# Mutations in an antibody Fv modelled against a Rhodococcus HNH protein

The antibody covers a surface of strands and adjoining loops on an HNH endonuclease signature motif containing protein from Rhodococcus. The strands present an arginine among valines and a tryptophan, while the loops contribute prolines, a histidine and further basic residues. Structures and outcomes alike are computed rather than measured, so every statement about binding is a prediction.

Target sequence: HGAPVDARPGKRLVTAEQRVALIARDKGCAFPGCTCVPAWTDAHHIRHWANRGPTVMNNLVLLCRSHHRLMHRKSGFVVKWVIRIGADNKPWFVPPPSIDPGQHPRPANTTFKT

Starting antibody: VH: EVQLVESGGGLVQPGGSLRLSCAASGFTFSEHNMNWVRQAPGKGLEWVGQIKNKAKGSTTHYAESVKGRFTISRDDSKNSLYLQMNSLKTEDTAVYYCARSDAVINLGLQNWGQGTTVTVSS VL: DIVMTQTPLSLSVTPGQPASISCKSSQSVVDSNGRTLLNWVLQKPGQSPQRLIYEIYDRYSGVPDRFSGSGSGTDFTLKISRVEAEDVGVYYCMQNRGPITFGQGTKLEIK

Structure prediction before any mutation:
């Protein structure tokens, strides 16, 4: 997309327009099976801002506090979930091998949560 | 553990045919795109072709060098990938690898088999 | 097809020293979602190829952090901050924006 909502990819802070678009796309915490409503989520940079991650829709996903912490949690020395916005414009979560040796991408839950 | 095991390589004369197999385990085979990549002796890697996952109709795509001579197929009930090679030429001599790629998020060639050797010579 | 050009084709490095490999694509490898589909693959002597880095920067699980990627536009670089004996092999860049193509490979040796 070349949507106007990504007008400032070089800024760290997520815009109100991006927040609205993220809620429409993710409908709350995007982690598979999570029921956390949008009000209790923050926008998470898939590639961290400090590592050249732009503030654009394909690098942002809504996560609740618990799942945001999970993305940063160490279990052993290399345990990391991978998040990507797929060609279907939906977030997908790839588990580390310790959780799923096949590393099957799991789609976000896009049903509105109440 | 993801495993990909190729078989069916061997010695064949120019103009002959050979069928390679790749047995897959440790992942949901039907949900993934599968690839063949070859490596001629002392040379680099060359992509041969891809078959899309079941949801994409298992459509196939080929490198120009093999189009019309090679056919990729899959049997999702047997977790198996196949490469039918017809009208073989000496330049088809290579180690043939199967490789898994994702169908939805493009993470490259995630897993590679051990390879099977095809030698085309008189 | 997108042509991938690697330099150098051969590299001899003293253990503990850095190494750098360049890869250029003949055209953009950015997909419709803005992701740059540039990957690195390693083939150690006598082994099959193995995954190393995807999307310019991201290491696959189990890849040591001494490996890093960088790049912009059509110019990409793989760096090893401190070469170890186990790093010997042939490194390939590859793209998956179109039909997959590989660079020629760069052979890394220990001197």
């Amino acid at each position: 997309h070349g949507a106007p909502v990504d007008a400032r990819p070089g800024k760290r802070l997520v815009t109100a327009e991006q927040r609205v678009a993220l809620i429409a796309r993710d409908k709350g915490c995007a982690f598979p099976g999570c029921t956390c409503v949008p009000a209790w989520t923050d926008a998470h940079h898939i590639r961290h801002w400090a590592n050249r991650g732009p503030t654009v829709m394909n690098n942002l996903v809504l996560l609740c506090r618990s799942h945001h912490r999970l993305m940063h949690r160490k279990s052993g020395f290399v345990v990391k979930w991978v998040i990507r916005i797929g060609a279907d414009n939906k977030p997908w979560f790839v588990p580390p091998p310790s959780i799923d040796p096949g590393q099957h991408p799991r789609p976000a839950n896009t049903t509105f949560k109440t | 553990e993801v495993q990909l095991v190729e078989s069916g390589g061997g010695l064949v004369q120019p103009g002959g045919s050979l069928r390679l197999s790749c047995a897959a385990s440790g992942f949901t085979f039907s949900e993934h795109n599968m690839n063949w990549v070859r490596q001629a002796p002392g040379k680099g890697l060359e992509w041969v072709g891809q078959i899309k996952n079941k949801a994409k109709g298992s459509t196939t795509h080929y490198a120009e060098s093999v189009k019309g001579r090679f056919t990729i197929s899959r049997d999702d009930s047997k977790n198996s990938l196949y490469l039918q090679m017809n009208s073989l030429k000496t330049e088809d001599t290579a180690v043939y690898y199967c490789a898994r790629s994702d169908a939805v998020i493009n993470l490259g060639l995630q897993n590679w088999g051990q390879g099977t050797t095809v030698t085309v010579s008189s | 097809d997108i042509v991938m050009t690697q330099t150098p084709l051969s590299l001899s490095v003293t253990p503990g020293q850095p190494a750098s490999i360049s890869c250029k694509s003949s055209q953009s490898v950015v997909d419709s979602n803005g992701r740059t589909l540039l990957n690195w693959v390693l083939q150690k002597p006598g082994q099959s190829p193995q995954r190393l880095i995807y999307e310019i920067y991201d290491r696959y699980s189990g890849v040591p952090d001494r490996f890093s990627g960088s790049g912009s536009g059509t110019d990409f670089t793989l760096k090893i901050s401190r070469v170890e004996a186990e790093d010997v092999g042939v490194y390939y860049c590859m793209q998956n924006r179109g039909p997959i193509t590989f660079g020629q490979g760069t052979k890394l040796e220990i001197k």

Numbering is sequential along each chain, and residues without a heavy-chain or light-chain label belong to the target. In the starting model, CDR-H1 meets His104, while CDR-H3 lies against Arg84, Trp92 and Pro105. The light chain also contacts Arg84 and extends to Arg47, Asn58 and Pro97.

(1) The first mutant has valine in place of light-chain Arg35, in CDR-L1, and predicted binding is much weaker. The arginine rests against the target's Arg84 despite their like charges, whereas the valine mutant cannot be placed reliably on the target. A short, branched side chain may lack the reach this position needs. The starting antibody remains the running best.

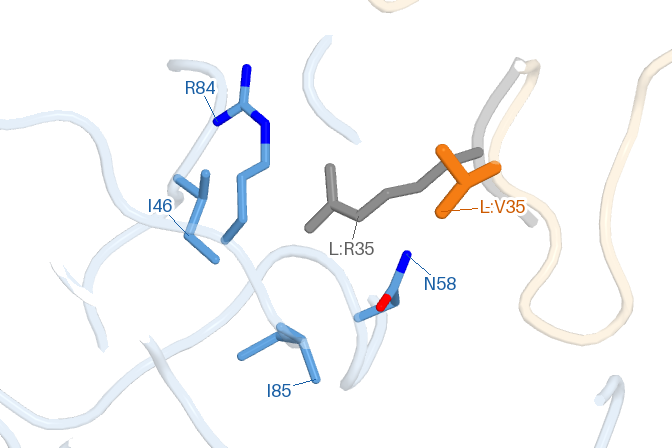
Valine (orange) in place of light-chain Arg35 (gray), with target residues Asn58, Arg84 and Ile85 (blue). Throughout, dashed lines are the polar contacts of just the one model drawn; the text follows the consensus of the predictions, so the two can differ.

(2) Leucine in place of heavy-chain Phe27, together with asparagine in place of heavy-chain Val104, is expected to enhance affinity. In CDR-H1, the phenylalanine lies against His104, while leucine only grazes it and Gly102. In CDR-H3, asparagine keeps the valine's contact with Trp92 but lacks its backbone hydrogen bond to Ala87. The benefit may arise nearby, where heavy-chain His32 now meets His104 and heavy-chain Asp102 meets Pro105. Neither mutation can be credited alone, and both are carried forward.

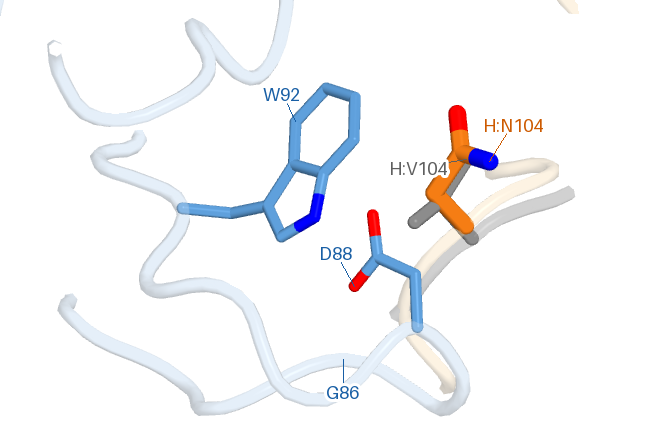
Asparagine in place of heavy-chain Val104, with the target's Gly86, Asp88 and Trp92.

(3) This mutant combines aspartate in place of heavy-chain Leu107, tryptophan in place of light-chain Arg35 and glutamine in place of light-chain Glu55. The predicted effect is strongly negative. In the running best, all three original residues approach Arg84: the CDR-H3 leucine brushes it, the arginine lies against it while bonding to the Asn58 backbone, and the CDR-L2 glutamate forms a salt bridge with it. No dependable complex emerges, and the mutant is set aside without showing which mutation is responsible.

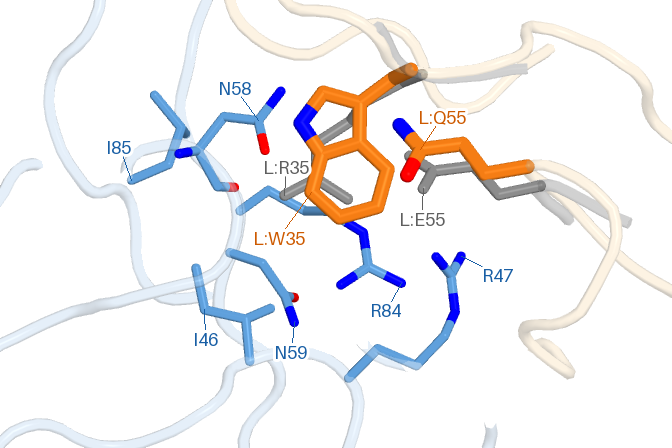
Tryptophan and glutamine in place of light-chain Arg35 and Glu55, with the target's Arg47, Asn58 and Arg84.

(4) Tryptophan in place of light-chain Tyr54, a framework residue, is computed to be unfavorable. Tyrosine sits against Arg84, and the larger ring retains that contact while also reaching Val82. The contacts do not explain the loss, and tyrosine stays.

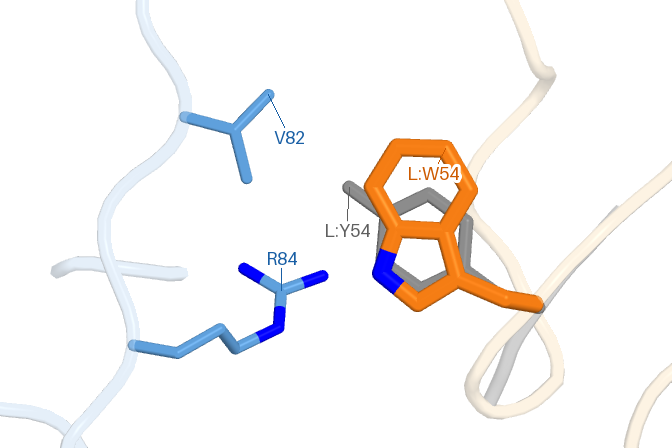
Tryptophan in place of light-chain Tyr54, with the target's Val82 and Arg84.

(5) Isoleucine in place of heavy-chain Gly26, lysine in place of heavy-chain Arg100 and leucine in place of light-chain Tyr54 give a large predicted loss. Beforehand, the CDR-H1 glycine skims Gly102 and His104, the CDR-H3 arginine hydrogen-bonds to the backbone of Gly102 and Gln103, and the tyrosine contacts Arg84. The mutant's placement is uncertain. Lysine may be unable to reproduce the bonds of arginine's broad, flat tip, although either other mutation could be responsible. None is kept.

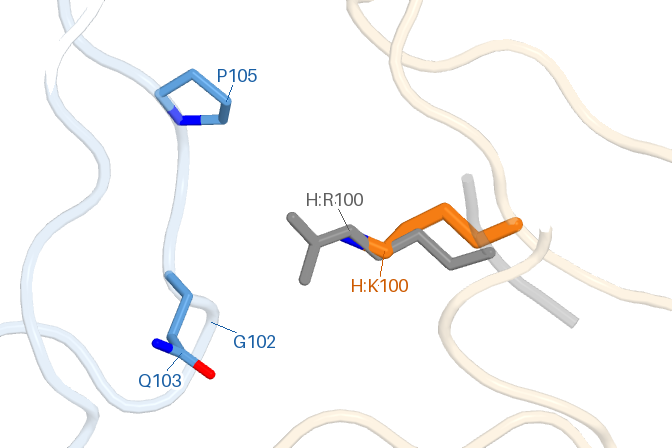
Lysine in place of heavy-chain Arg100, with the target's Gly102, Gln103 and Pro105.

(6) With asparagine in place of light-chain Tyr57, in CDR-L2, predicted binding is about the same. The tyrosine leans on Arg47, whereas asparagine makes no persistent contact. Light-chain Asn33 gains a hydrogen bond to the Ile85 backbone. The ring's contact appears dispensable, but the running best is unchanged.

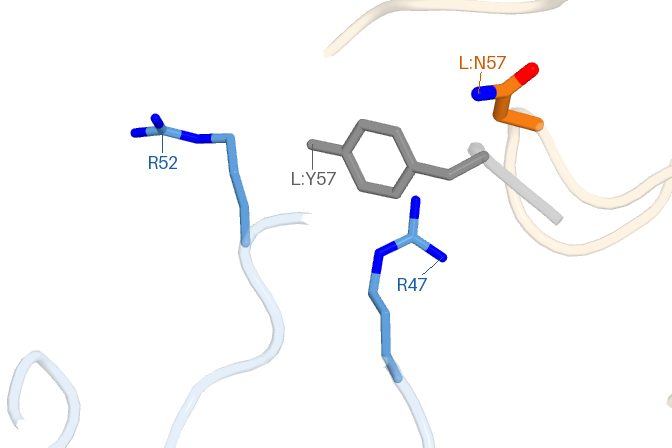
Asparagine in place of light-chain Tyr57, with the target's Arg47 and Arg52.

(7) Glycine in place of heavy-chain His32, in CDR-H1, is computed to be neutral. The histidine touches and hydrogen-bonds to His104, and glycine gives up both interactions, while heavy-chain Val2 gains a contact with Pro101. Either these changes offset each other or the histidine contributes little. The mutation is not retained.

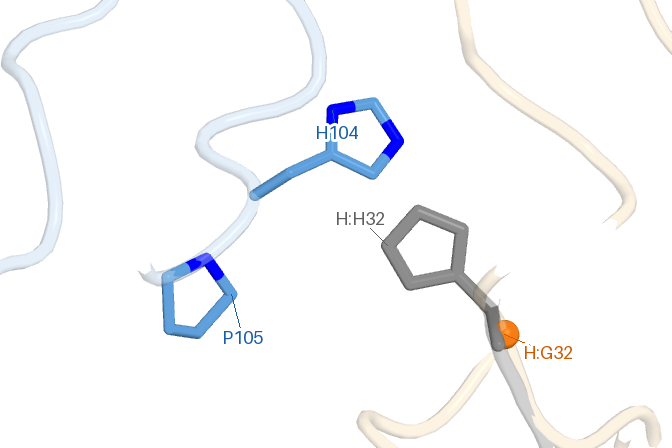
Glycine in place of heavy-chain His32, with the target's His104 and Pro105.

(8) Glutamate in place of heavy-chain Asp102, alanine in place of light-chain Gly34 and leucine in place of light-chain Glu55 are together expected to reduce affinity. The longer CDR-H3 acid still meets Pro105, and the CDR-L1 alanine, like glycine, only brushes Asn58. Leucine, however, forfeits the salt bridge with Arg84 and scarcely reaches it, and heavy-chain His32 loses its packing against His104. The missing charge pair is a plausible cause, though it is not isolated here. All three mutations are dropped.

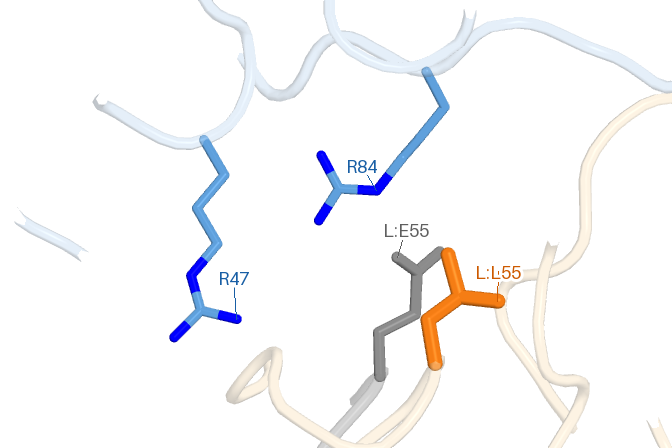
Leucine in place of light-chain Glu55, with the target's Arg47 and Arg84.

(9) For leucine in place of heavy-chain Ile105, in CDR-H3, the predicted effect is strongly negative. Isoleucine nestles among Arg84, Trp92 and Pro105, whereas the leucine mutant finds no convincing position on the target. Because the two side chains are similarly hydrophobic isomers, the result suggests that the position of the branch matters, either for the fit or for the shape of the loop. Isoleucine stays.

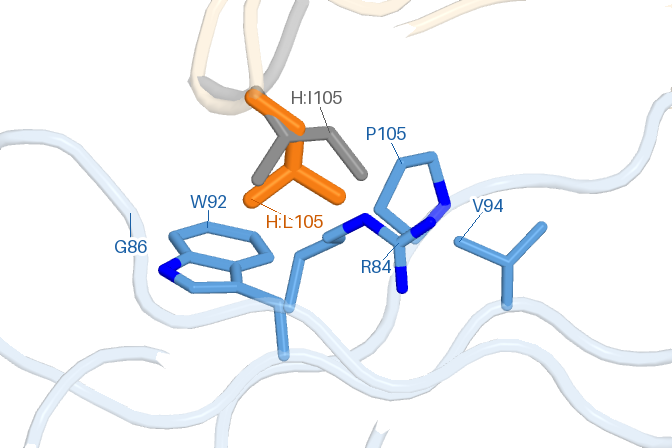
Leucine in place of heavy-chain Ile105, with the target's Arg84, Trp92, Val94 and Pro105.

(10) Glutamine in place of light-chain Glu55, now on its own, makes predicted binding much weaker. The amide is close to glutamate in size but cannot form its salt bridge with Arg84, and the complex is no longer modelled reliably. This points to the negative charge as important, and the mutation could suffice to explain mutant 3. The contacts do not reveal why mutant 8, also uncharged here, suffers less. Glutamate is retained.

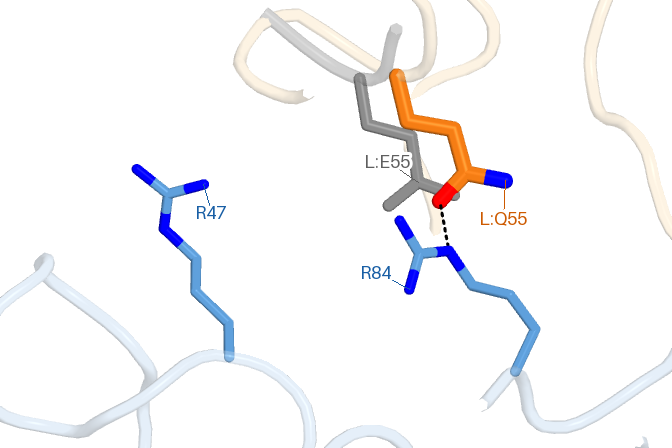
Glutamine in place of light-chain Glu55, with the target's Arg47 and Arg84.

(11) Methionine in place of heavy-chain Glu31 and tryptophan in place of heavy-chain Asn104 leave expected affinity essentially unchanged. In CDR-H1, methionine remains as peripheral as glutamate, grazing His104 and now Pro105. Tryptophan preserves the Trp92 contact, adds Asp88 and restores the backbone bond to Ala87, but heavy-chain His32 no longer rests against His104. The added bulk brings no evident net benefit, and neither mutation is kept.

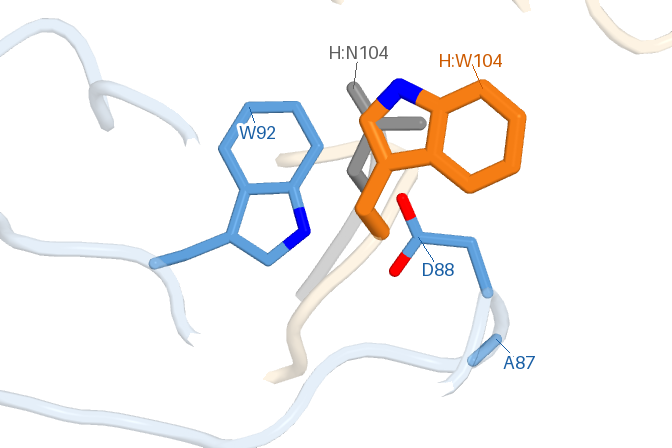
Tryptophan in place of heavy-chain Asn104, with the target's Ala87, Asp88 and Trp92.

(12) Tyrosine in place of heavy-chain Asp102 gives a predicted gain. Aspartate contacts only Pro105, whereas tyrosine covers both Val94 and Pro105 and hydrogen-bonds to the Gln103 backbone. An aromatic ring with a polar tip probably suits this nonpolar patch, edged by exposed backbone, better than an acid does. Elsewhere, heavy-chain Leu107 settles against Arg84, while heavy-chain His32 loses its packing with His104. This mutant becomes the running best.

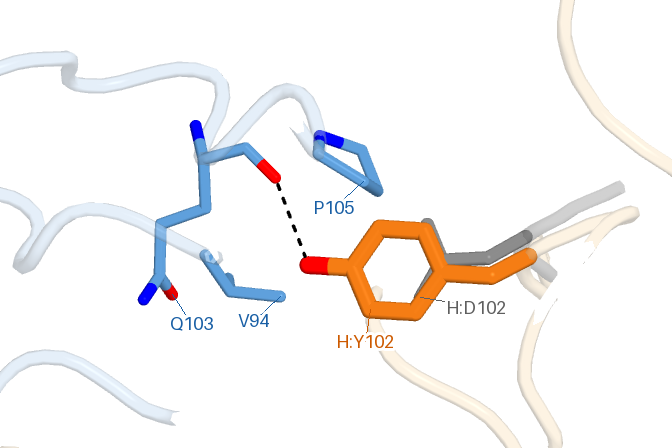
Tyrosine in place of heavy-chain Asp102, with the target's Val94, Gln103 and Pro105.

(13) Serine in place of light-chain Tyr57 and glutamate in place of light-chain Asp58 have no appreciable predicted effect. In the running best, the tyrosine lies along Arg47 and Arg52, and the aspartate forms salt bridges with Arg47 and Arg84. Both replacements make only glancing contact, and light-chain Glu55 also loses a salt bridge to Arg47. The charge pairs of CDR-L2 therefore seem unequal in value, with these more expendable than that between light-chain Glu55 and the target's Arg84. The running best stands.

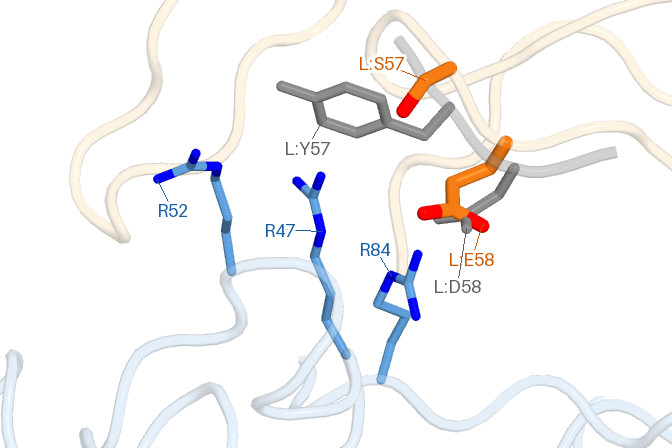
Serine and glutamate in place of light-chain Tyr57 and Asp58, with the target's Arg47, Arg52 and Arg84.

(14) The combination of lysine in place of heavy-chain Tyr102, serine in place of heavy-chain Asn104 and tyrosine in place of light-chain Arg59 is computed to be highly unfavorable. The original tyrosine engages Val94, Gln103 and Pro105, the asparagine meets Trp92 and the Ala87 backbone, and the CDR-L2 arginine has no lasting contact. The mutant yields no trustworthy arrangement. Exchanging a ring for a positive charge over a nonpolar patch may be costly, but the three effects cannot be separated. None is carried forward.

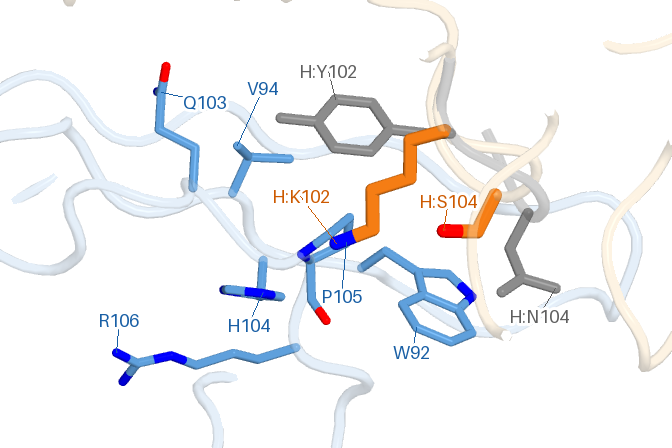
Lysine and serine in place of heavy-chain Tyr102 and Asn104, superimposed on the running best's pose, with the target's Trp92, Val94, Gln103 and Pro105.

(15) With tyrosine in place of light-chain Ser61, in CDR-L2, predicted binding is little changed. Serine touches Pro97, and the ring extends this contact to Pro96. Aromatic rings often pair well with proline, but this addition appears insufficient, and serine stays.

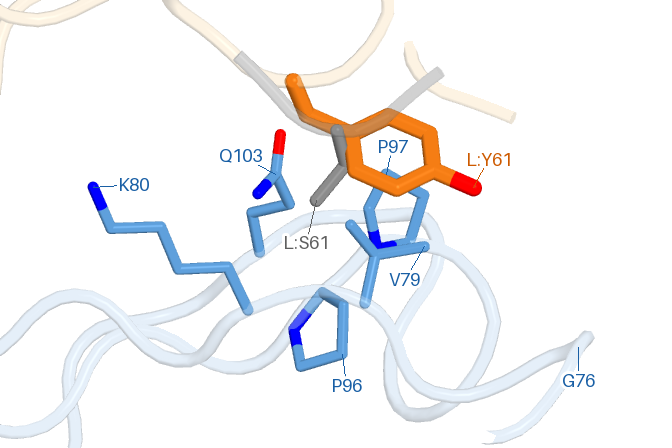
Tyrosine in place of light-chain Ser61, with the target's Lys80, Pro96, Pro97 and Gln103.

(16) Valine in place of light-chain Ser61 is computed to be neutral. Like serine, it contacts only Pro97, which suggests that greater hydrophobicity alone offers little here. The running best is unchanged.

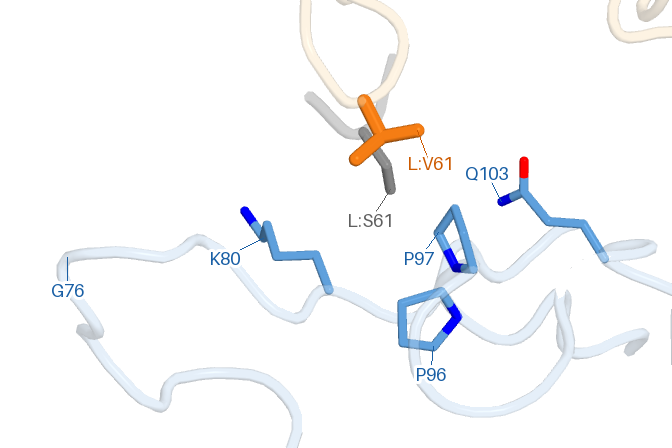
Valine in place of light-chain Ser61, with the target's Lys80, Pro96, Pro97 and Gln103.

(17) Histidine in place of heavy-chain Thr28, tyrosine in place of light-chain Arg35 and tryptophan in place of light-chain Ser61 are together expected to enhance affinity. The CDR-H1 histidine keeps threonine's backbone bond to His104 and exchanges its side-chain bond for packing. Tyrosine preserves the Arg84 contact and the bond to the Asn58 backbone without arginine's like charge. It also lies against Asn58 and Ile85 and bonds to the latter's backbone. Tryptophan reaches beyond Pro97 to Val82, Val94, Pro96 and Gln103, and hydrogen-bonds to the Lys80 backbone. Elsewhere, heavy-chain Leu107 gains contact with Val82, while heavy-chain Asn104 loses its Ala87 bond and light-chain Asn33 its packing against Asn58. The two light-chain rings plausibly supply much of the gain, though no mutation is tested alone. All three are kept.

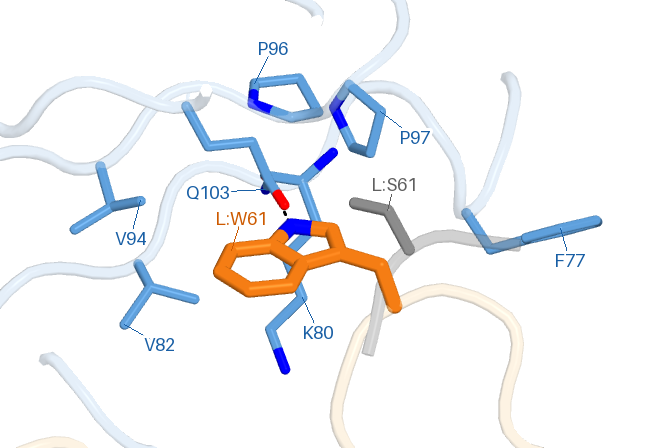
Tryptophan in place of light-chain Ser61, with the target's Lys80, Val82, Val94, Pro96, Pro97 and Gln103.

Mutant 17 is the best design overall, with predicted binding far stronger than at the start and a confidently modelled interface. It carries heavy-chain Leu27, His28, Tyr102 and Asn104, and light-chain Tyr35 and Trp61.

Final antibody: VH: EVQLVESGGGLVQPGGSLRLSCAASGLHFSEHNMNWVRQAPGKGLEWVGQIKNKAKGSTTHYAESVKGRFTISRDDSKNSLYLQMNSLKTEDTAVYYCARSYANINLGLQNWGQGTTVTVSS VL: DIVMTQTPLSLSVTPGQPASISCKSSQSVVDSNGYTLLNWVLQKPGQSPQRLIYEIYDRYWGVPDRFSGSGSGTDFTLKISRVEAEDVGVYYCMQNRGPITFGQGTKLEIK

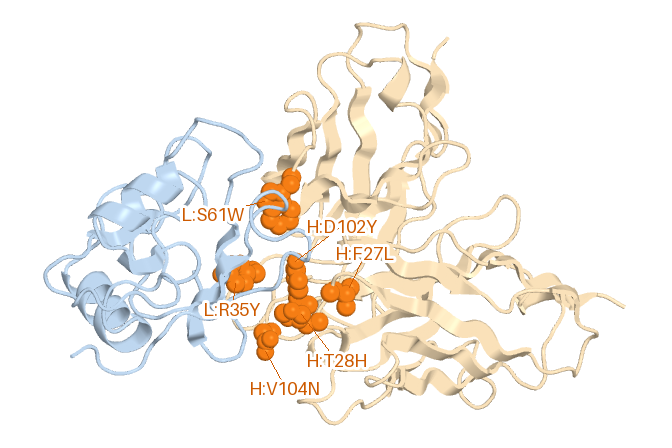
The final complex, with the target pale blue, the antibody pale orange and side chains that differ from the start as orange spheres.

The predictions favor a binder that surrounds the target's Arg84, with an acid at light-chain position 55, isoleucine at heavy-chain position 105 and a side chain of sufficient reach, such as tyrosine, at light-chain position 35. They also favor aromatic residues that cover nonpolar surface while bonding to target backbone. The clearest case is tyrosine at heavy-chain position 102, over Val94 and Pro105. Tryptophan at light-chain position 61 follows the same pattern, although its support comes only from a combined mutant. Heavy-chain His28 and Arg100 hold the target loop bearing Gly102 and His104, whereas heavy-chain position 32 and light-chain positions 57 and 58 appear tolerant of change.

The mutations to avoid, on these predictions, are those that neutralize light-chain Glu55, shift the branch of heavy-chain Ile105, shorten light-chain residue 35 to valine or enlarge light-chain Tyr54 to tryptophan. Added bulk appears useful only where its shape and polar groups match the target surface.